# Nanobody variants against a Pseudomonadota transcriptional regulator

The target was a transcriptional regulator from Pseudomonadota, possibly a single domain of it. Its binding site combined helical surface with two loops, one near each end of the chain.

Target sequence: MGIIKKETNVTPTFSEKPTPEEVKAARINAGLTQVQAAARFGYSLRNWQAKEDAGSNGRSLSIGEYELLLLMGNSHPTLVATHRVVTKLTNK

Starting nanobody (VHH): QVQLQESGGGLVQAGGSLRLSCAASGSIRSISVMGWYRQAPGKEREFVATIFSNENTYYADSVKGRFTISRDNAKNTVYLQMNSLKPEDTAVYYCAVRARVRGTSRPLQRYWGQGTQVTVSS

A model of the two together, with the target as the first chain:
């Protein structure tokens, strides 16, 4: 009964997919070229370019993909991403 | 609920400057992205500038170098400094934010202001 509830990830962070302009802005904020973004997200360059094109029949990024792009650019509204620490053992 | 109020529009001669402000108020938990858009008569609304929570910025090519977006997170306010204004910049300027209302896990929603008129005379 007295449990403090945190906000959870059971609902989308955003109410709707990003617009093509939002995708382009977020990619540039992340420091990625279109080629780099396509490769990172597993798309062909052509398919990535469609996600930045207003005439592309709603083929924008999913909400989850947009969240990852914002995390890569350190601009996600509620989360930060850090690399997992990997410690190499150098003992005798 | 989130409410946006723009101010700072007006009539200015070509080559002049204006500074727009947009204050977000209401029960705001967080604001992600803030930006400016504009719509000239008979045209579709177009992107002008955006500022991310880390204060990185992105501008439309038509305004780059002339306009500067900034934000004051303590006041939940976004600004647009417009220099070297041209008649082609004449439009209604709208601010927009993606924000989450306090008290729930609702998604961040996009909110729009009512707009402020900017008129640049030749």
């Amino acid at each position: 009964m007295g449990i403090i509830k945190k906000e959870t990830n059971v609902t989308p962070t955003f109410s709707e997919k990003p617009t093509p302009e939002e995708v382009k802005a977020a990619r540039i904020n992340a420091g990625l070229t279109q080629v780099q973004a396509a490769a990172r997200f597993g798309y062909s360059l052509r398919n990535w370019q469609a996600k930045e094109d207003a005439g592309s029949n709603g083929r924008s990024l999913s909400i989850g993909e947009y969240e990852l792009l914002l995390l890569m650019g350190n601009s996600h509204p509620t989360l930060v991403a850090t690399h997992r620490v990997v410690t190499k053992l150098t003992n005798k | 609920q989130v409410q946006l109020q723009e101010s700072g529009g007006g009539l200015v001669q070509a080559g002049g400057s204006l500074r727009l402000s947009c204050a977000a108020s209401g029960s705001i938990r967080s604001i992600s992205v803030m930006g400016w858009y504009r719509q000239a008569p008979g045209k579709e609304r177009e992107f002008v500038a955006t500022i991310f929570s880390n204060e990185n910025t992105y501008y439309a090519d038509s305004v780059k170098g002339r306009f500067t977006i900034s934000r004051d997170n303590a006041k939940n306010t976004v600004y647009l400094q417009m220099n070297s204004l041209k008649p082609e910049d004449t439009a209604v300027y709208y601010c927009a934010v993606r924000a989450r209302v306090r008290g729930t896990s609702r998604p961040l929603q996009r909110y729009w202001g009512q707009g402020t008129q900017v008129t640049v005379s030749s």

All structures and all shifts in binding came from computation, with no measurement behind them. Residues are numbered sequentially along each chain, without an antibody numbering scheme.

Initially, the nanobody's CDR2 lay against the target helix around Ala25 and the loop around Ser75, while CDR3 reached the loop around Phe14 and the nearby Glu22. Each variant was made from the current lead and compared with it.

## 1. Ile31→Gly + Arg100→Phe

This pair was predicted to boost binding greatly and became the current lead. In CDR3, Arg100 had only grazed the target's Thr13 and Thr78, whereas Phe100 settled against Glu67, His76, Pro77 and Thr78. In CDR1, Ile31 had lacked a stable contact, and Gly31 brushed target residues 75–77. The pose shifted, bringing the binder's Val33 onto the target's Leu70. An aromatic ring plausibly suited the histidine and proline surface, but neither change was tested alone.

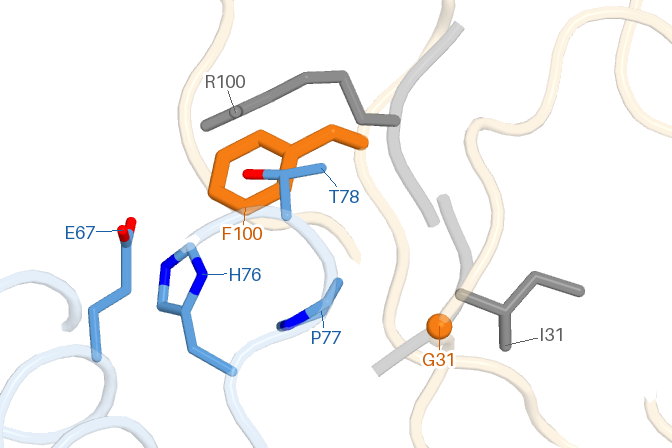
Ile31→Gly + Arg100→Phe near Glu67, His76, Pro77 and Thr78, with the old binder overlaid on the new pose, old side chains gray, new ones orange and target residues blue. Each close-up shows one of several predicted models, with close polar atoms joined by dashes; the text follows the consensus of the predictions, so the two can differ.

## 2. Ser53→Thr

Ser53→Thr in CDR2 ranked better and was carried forward. Threonine kept serine's hydrogen bond to the backbone of the target's Ser75 and also nestled against that residue. The extra methyl group probably improved the fit without sacrificing the hydroxyl.

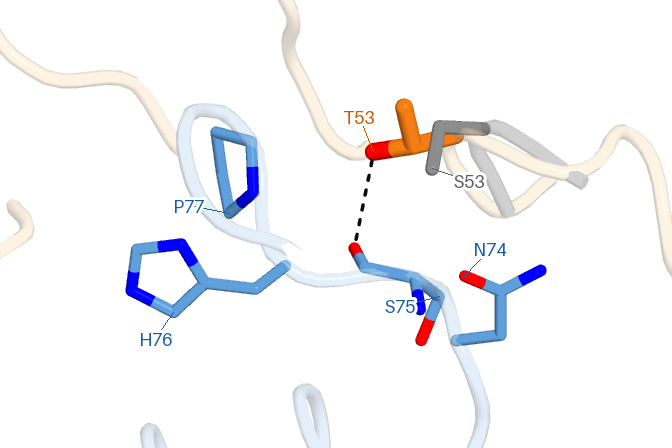
Ser53→Thr beside target residues Asn74 to Pro77.

## 3. Phe52→Gly

The predicted effect of Phe52→Gly in CDR2 was strongly negative. The ring had lain among the target's Ala25, Ala26, Asn29, Leu70 and Ser75, and without it the binder could not be placed reliably. Glycine presumably left this largely nonpolar patch unfilled.

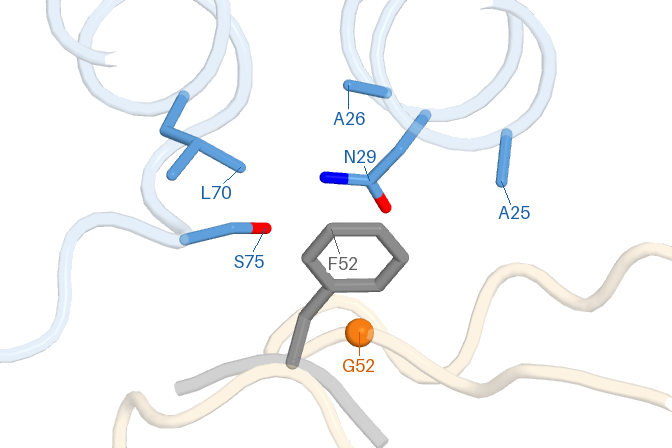
Phe52→Gly with the target's Ala25, Ala26, Asn29, Leu70 and Ser75.

## 4. Arg29→Gln

With Arg29→Gln in CDR1, the ranking was essentially unchanged, and the lead kept arginine. Both side chains rested against the target's Thr78, although the pose moved. That contact apparently did not need a positive charge.

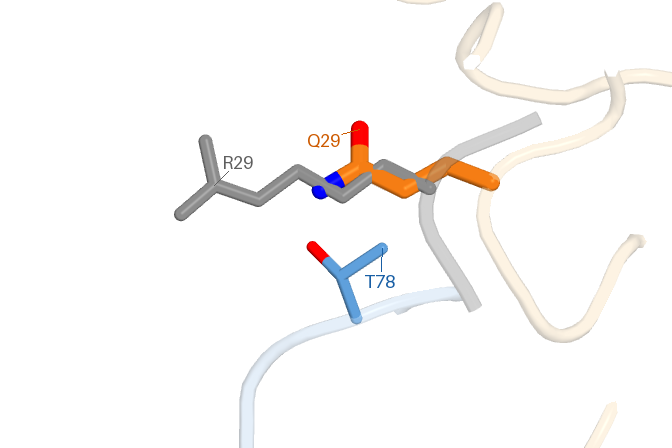
Arg29→Gln next to the target's Thr78.

## 5. Asn54→Arg

Asn54→Arg in CDR2 was predicted to diminish binding sharply. Asparagine had hydrogen-bonded to the target's Asn29 and the backbone of Gly73, while touching Asn74. Arginine retained only the Asn74 contact, in a shifted pose. A short amide seemed better sized to bridge helix and loop.

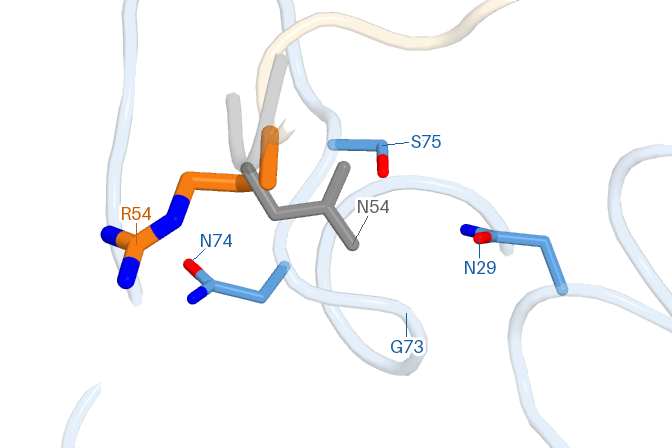
Asn54→Arg among the target's Asn29, Gly73, Asn74 and Ser75.

## 6. Tyr111→Asp

The variant carrying Tyr111→Asp in CDR3 ranked far worse. Neither residue held a lasting contact with the target, so direct contacts did not explain the result. The pose shifted and the binder's Leu108 left the target's Tyr66 and Glu67, suggesting that tyrosine may have supported the shape of CDR3.

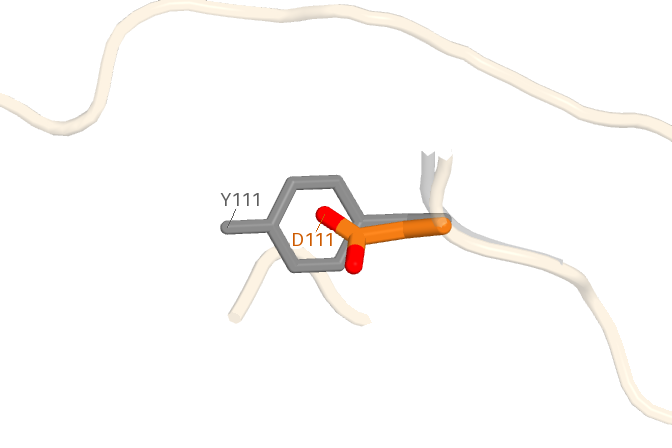
Tyr111→Asp, with the old binder overlaid on the new pose and no target residue near enough to draw.

## 7. Gly31→Leu

Gly31→Leu in CDR1 had a positive predicted effect, and this variant became the current lead. Glycine's backbone hydrogen bond to the target's Pro77 gave way to a glancing leucine contact. As the pose adjusted, however, the binder's Ser30, Ser32 and Thr53 closed around Pro77, while Leu108 left it. The benefit probably came through the positioning of neighboring residues.

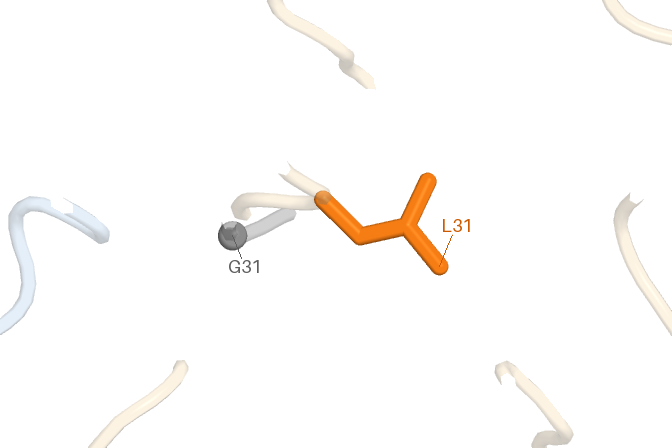
Gly31→Leu, with the old binder superimposed on the new pose and no target residue within drawing range.

## 8. Arg98→Leu

Arg98→Leu in CDR3 ranked much worse. Arginine had formed a salt bridge with the target's Glu22 and hydrogen bonds to the backbone of Glu16 and Lys17, while leaning on Tyr66. Leucine kept only the Tyr66 contact, and in the shifted pose the binder's Arg106 lost Thr13 and Phe14. Nonpolar bulk apparently could not replace the charged, hydrogen-donating tip.

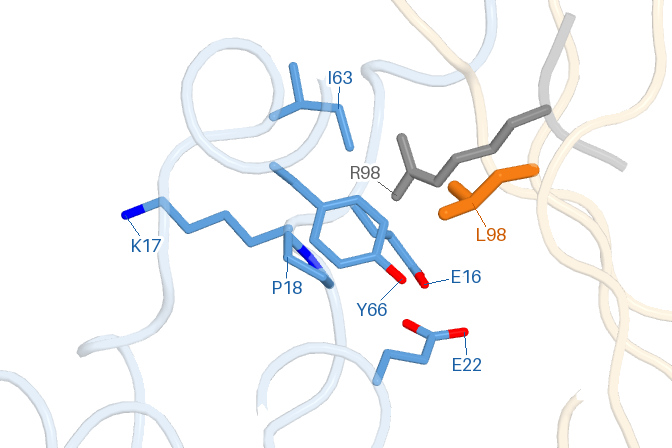
Arg98→Leu with the target's Glu16, Lys17, Glu22 and Tyr66.

## 9. Ser30→Thr + Leu31→Ser

Together, these CDR1 changes were predicted to diminish binding substantially. Ser30 had sat against the target's Pro77, but Thr30 only skimmed it, as did both leucine and serine at position 31. In CDR3, Arg106 and Pro107 lost hydrogen bonds to the target's Thr13 and Ser15, respectively. This variant alone could not show which change was responsible.

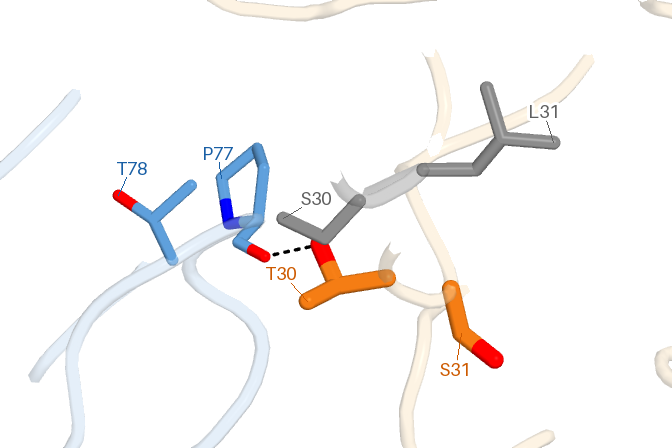
Ser30→Thr + Leu31→Ser near the target's Pro77 and Thr78, with the old binder overlaid on the new pose.

## 10. Leu31→Ser

On its own, Leu31→Ser ranked far worse. Serine made fuller contact with the target's Pro77 than leucine had, yet the binder's Ser30, Ser32 and Thr53 all lost that proline. This supported an indirect role for leucine and showed that Ser30→Thr was not needed for a large decline.

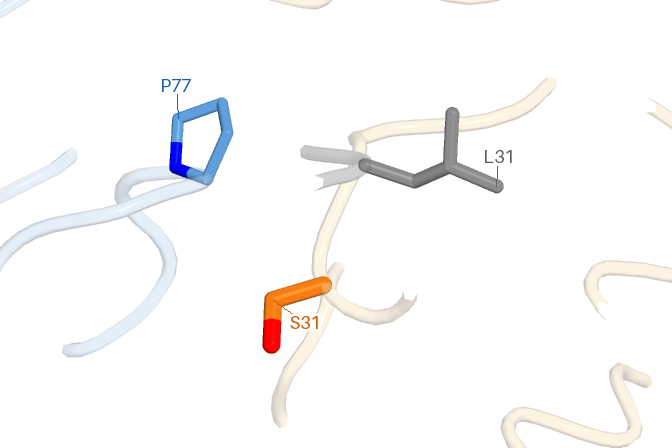
Leu31→Ser beside the target's Pro77, with the old binder superimposed on the new pose.

## 11. Thr53→Asn + Phe100→Leu

For this CDR2 and CDR3 pair, the predicted effect was strongly negative. Asn53 kept threonine's contacts with the target's Ser75 and added a hydrogen bond to the His76 backbone, but lost Pro77. Leu100 touched Pro77 and Thr78, giving up phenylalanine's contacts with Glu67 and His76. Reduced packing may have outweighed the new hydrogen bonds, though the two changes could not be separated.

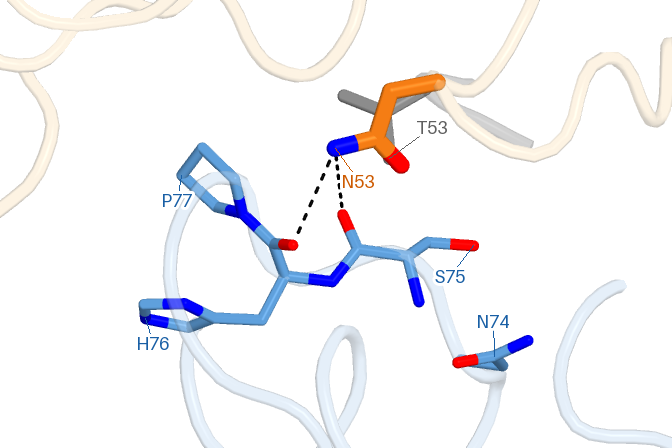
Thr53→Asn beside target residues Asn74 to Pro77.

## 12. Tyr111→Asp

Made this time in the Leu31 lead, Tyr111→Asp was predicted to diminish binding greatly. Tyrosine had just brushed the target's Pro12, and aspartate made no lasting contact. The binder's Arg106 also lost its hydrogen bond to the target's Thr13. Such small differences hardly explained the drop, again hinting at a structural role within CDR3.

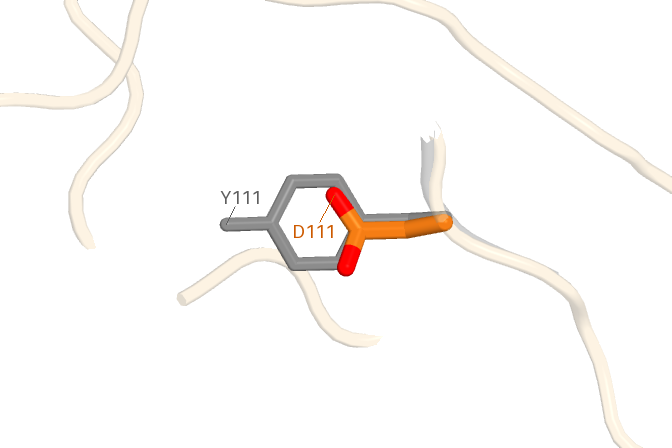
Tyr111→Asp, with the old binder overlaid on the new pose and no target residue close enough to appear.

## 13. Arg106→Glu

Reversing a CDR3 charge with Arg106→Glu gave a variant that ranked far worse. Arginine had hydrogen-bonded to the backbone of the target's Thr13 and lain along Thr13 and Phe14, whereas glutamate held nothing consistently. A carboxylate cannot donate a hydrogen bond to a backbone carbonyl, which may explain the lost grip.

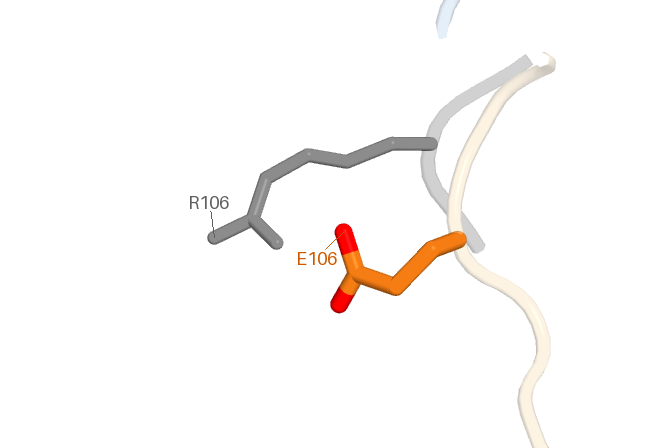
Arg106→Glu, with the old binder superimposed on the new pose and no target residue near enough to show.

## 14. Val33→Thr

Val33→Thr in CDR1 had a large negative predicted effect. Valine had rested against the target's Leu70, but threonine did not maintain that contact. The pose moved, and the binder's Ser30 and Thr53 lost Pro77. Since the two side chains are similar in shape, the likely problem was a hydroxyl facing a hydrophobic surface.

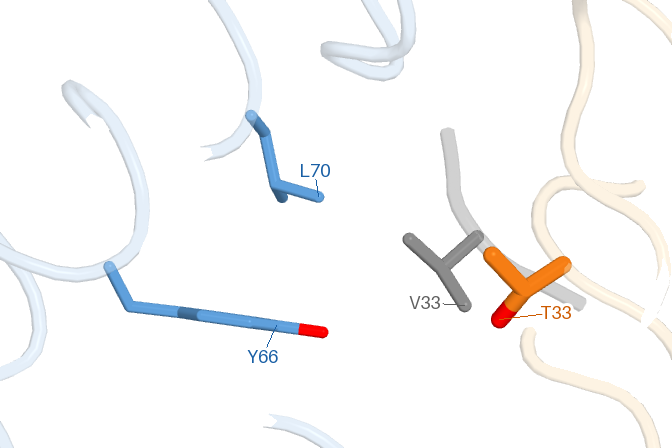
Val33→Thr near the target's Tyr66 and Leu70.

## 15. Phe52→Met

Phe52→Met in CDR2 ranked much worse. As with glycine, no trustworthy pose emerged to replace the ring's contacts with the target's Ala25, Ala26, Asn29, Leu70 and Ser75. Methionine is sizeable and nonpolar, so the patch probably also required a flat, rigid shape.

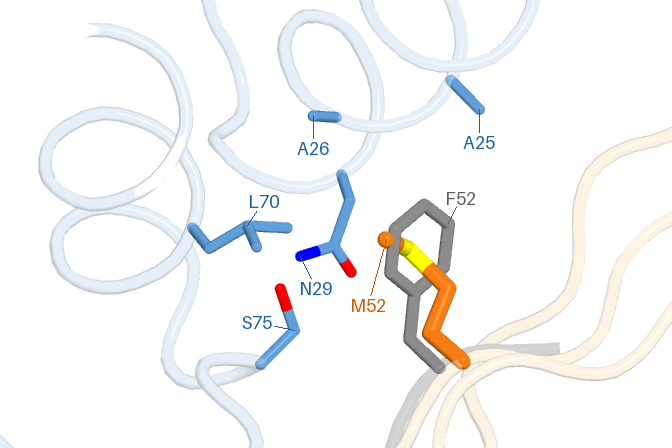
Phe52→Met with the target's Ala25, Ala26, Asn29, Leu70 and Ser75.

## 16. Arg110→Val

Arg110→Val in CDR3 was predicted to diminish binding. Arginine had touched the target's Glu16 and formed a salt bridge with Glu22. Valine engaged neither, and the pose shifted. The penalty was milder than for Arg98→Leu, suggesting that Arg110 was the secondary partner for this acidic patch.

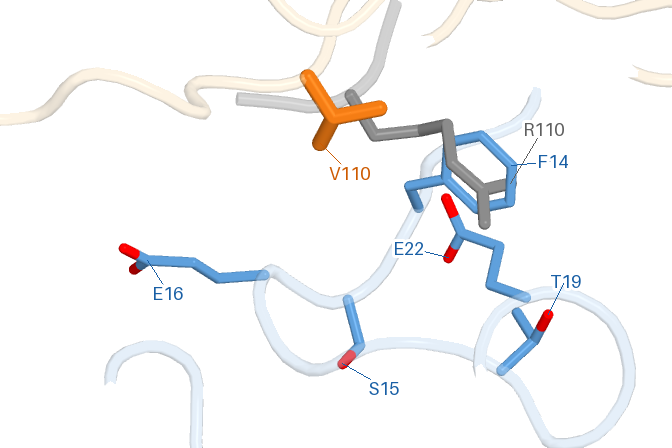
Arg110→Val near the target's Phe14, Ser15, Glu16, Thr19 and Glu22.

## 17. Tyr58→Asp

The predicted effect of Tyr58→Asp in CDR2 was strongly negative. Tyrosine had covered Lys24, Ala25 and Ile28 on the target helix, and the aspartate variant yielded no dependable pose. A short, charged side chain probably could not cover that surface, even with a lysine nearby.

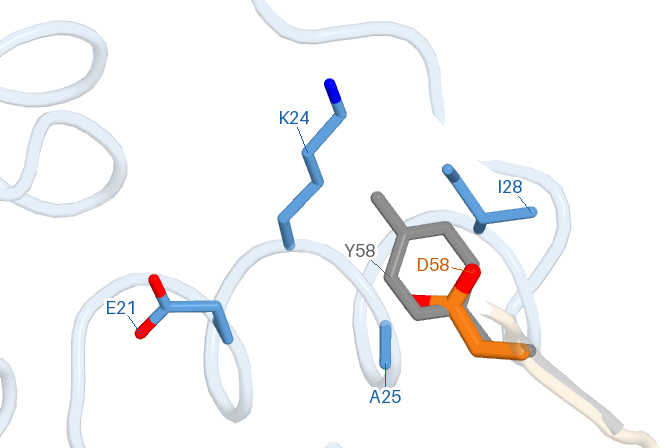
Tyr58→Asp near the target's Glu21, Lys24, Ala25 and Ile28, with the variant overlaid on the earlier design's pose.

## 18. Phe52→Arg + Asn54→Leu

Combining these CDR2 changes produced a variant that ranked far worse. The binder adopted a different pose, with Arg52 only skirting the patch around the target's Ala25 and Leu70 that phenylalanine had filled. Leu54 lost asparagine's hydrogen bonds to Asn29 and Gly73. Either change could have been responsible, given the earlier results at both positions.

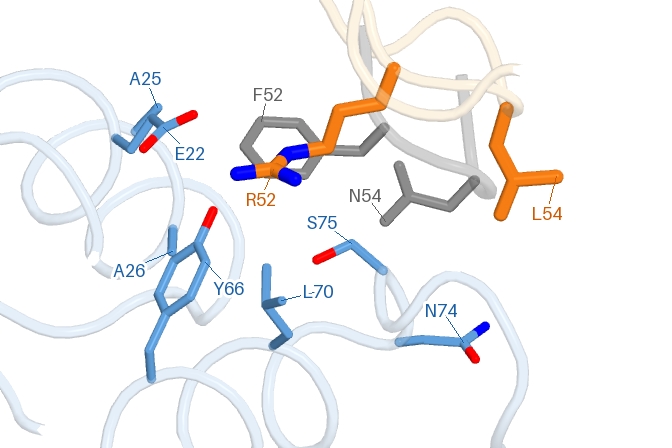
Phe52→Arg + Asn54→Leu with the target's Glu22, Ala25, Ala26, Tyr66, Leu70, Asn74 and Ser75.

## 19. Thr53→Leu + Arg98→Leu

These two changes were predicted to diminish binding sharply. The pose shifted, and Leu53 still touched the target's Ser75 but lost threonine's hydrogen bond and Pro77 contact. Leu98 again kept Tyr66 while forfeiting arginine's bonds to Glu16, Lys17 and Glu22. Arg98→Leu alone had already ranked far worse, so the contribution of Leu53 remained unknown.

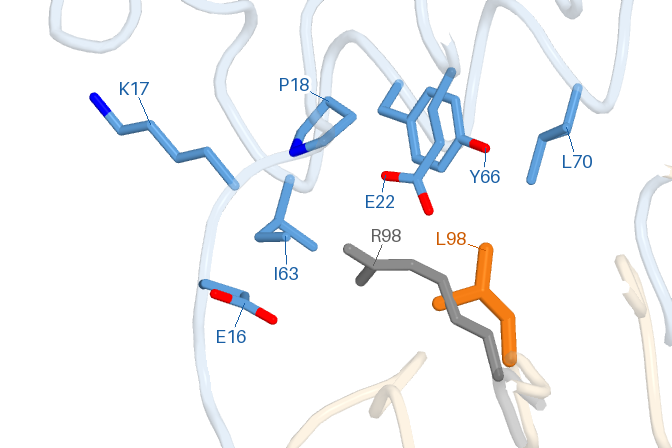
Arg98→Leu among the target's Glu16, Lys17, Glu22, Tyr66 and Leu70.

## The resulting design

The best design was variant 7, which differed from the start by Ile31→Leu + Ser53→Thr + Arg100→Phe. It ranked far better than the starting nanobody, and its interface was predicted with confidence.

Final sequence: QVQLQESGGGLVQAGGSLRLSCAASGSIRSLSVMGWYRQAPGKEREFVATIFTNENTYYADSVKGRFTISRDNAKNTVYLQMNSLKPEDTAVYYCAVRAFVRGTSRPLQRYWGQGTQVTVSS

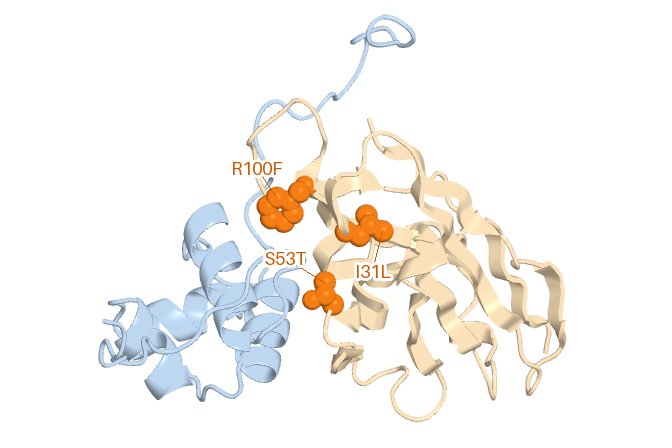
The whole final complex, with the target pale blue, the binder pale orange and side chains that differ from the start as orange spheres.

## What the predictions favor

On the target's helices, the predictions favored aromatic and nonpolar cover: the binder's Phe52 over Ala25, Ala26 and Leu70, Tyr58 along Lys24 and Ile28, and Val33 against Leu70. The binder's Leu108 also lay on Ile63, Tyr66 and Leu70, though it was never varied.

Around the target's Gly73–Pro77 loop, they favored compact polar side chains, with Asn54 bridging to Asn29 and Thr53 bonding to the Ser75 backbone. Phe100 fitted against His76 and Pro77, although its contribution was never isolated. Leu31 appeared to help its neighbors gather around Pro77.

Toward the target's amino terminus, they favored arginines: Arg98 and Arg110 for Glu22, with Arg98 and Arg106 also bonding to exposed loop backbone.

The predictions argued against replacing the rings at binder positions 52 and 58, introducing polarity at 33, placing a long side chain at 54, or removing those arginines. Serine at 31 and aspartate at 111 were also disfavored, a warning that residues with little direct contact can still matter.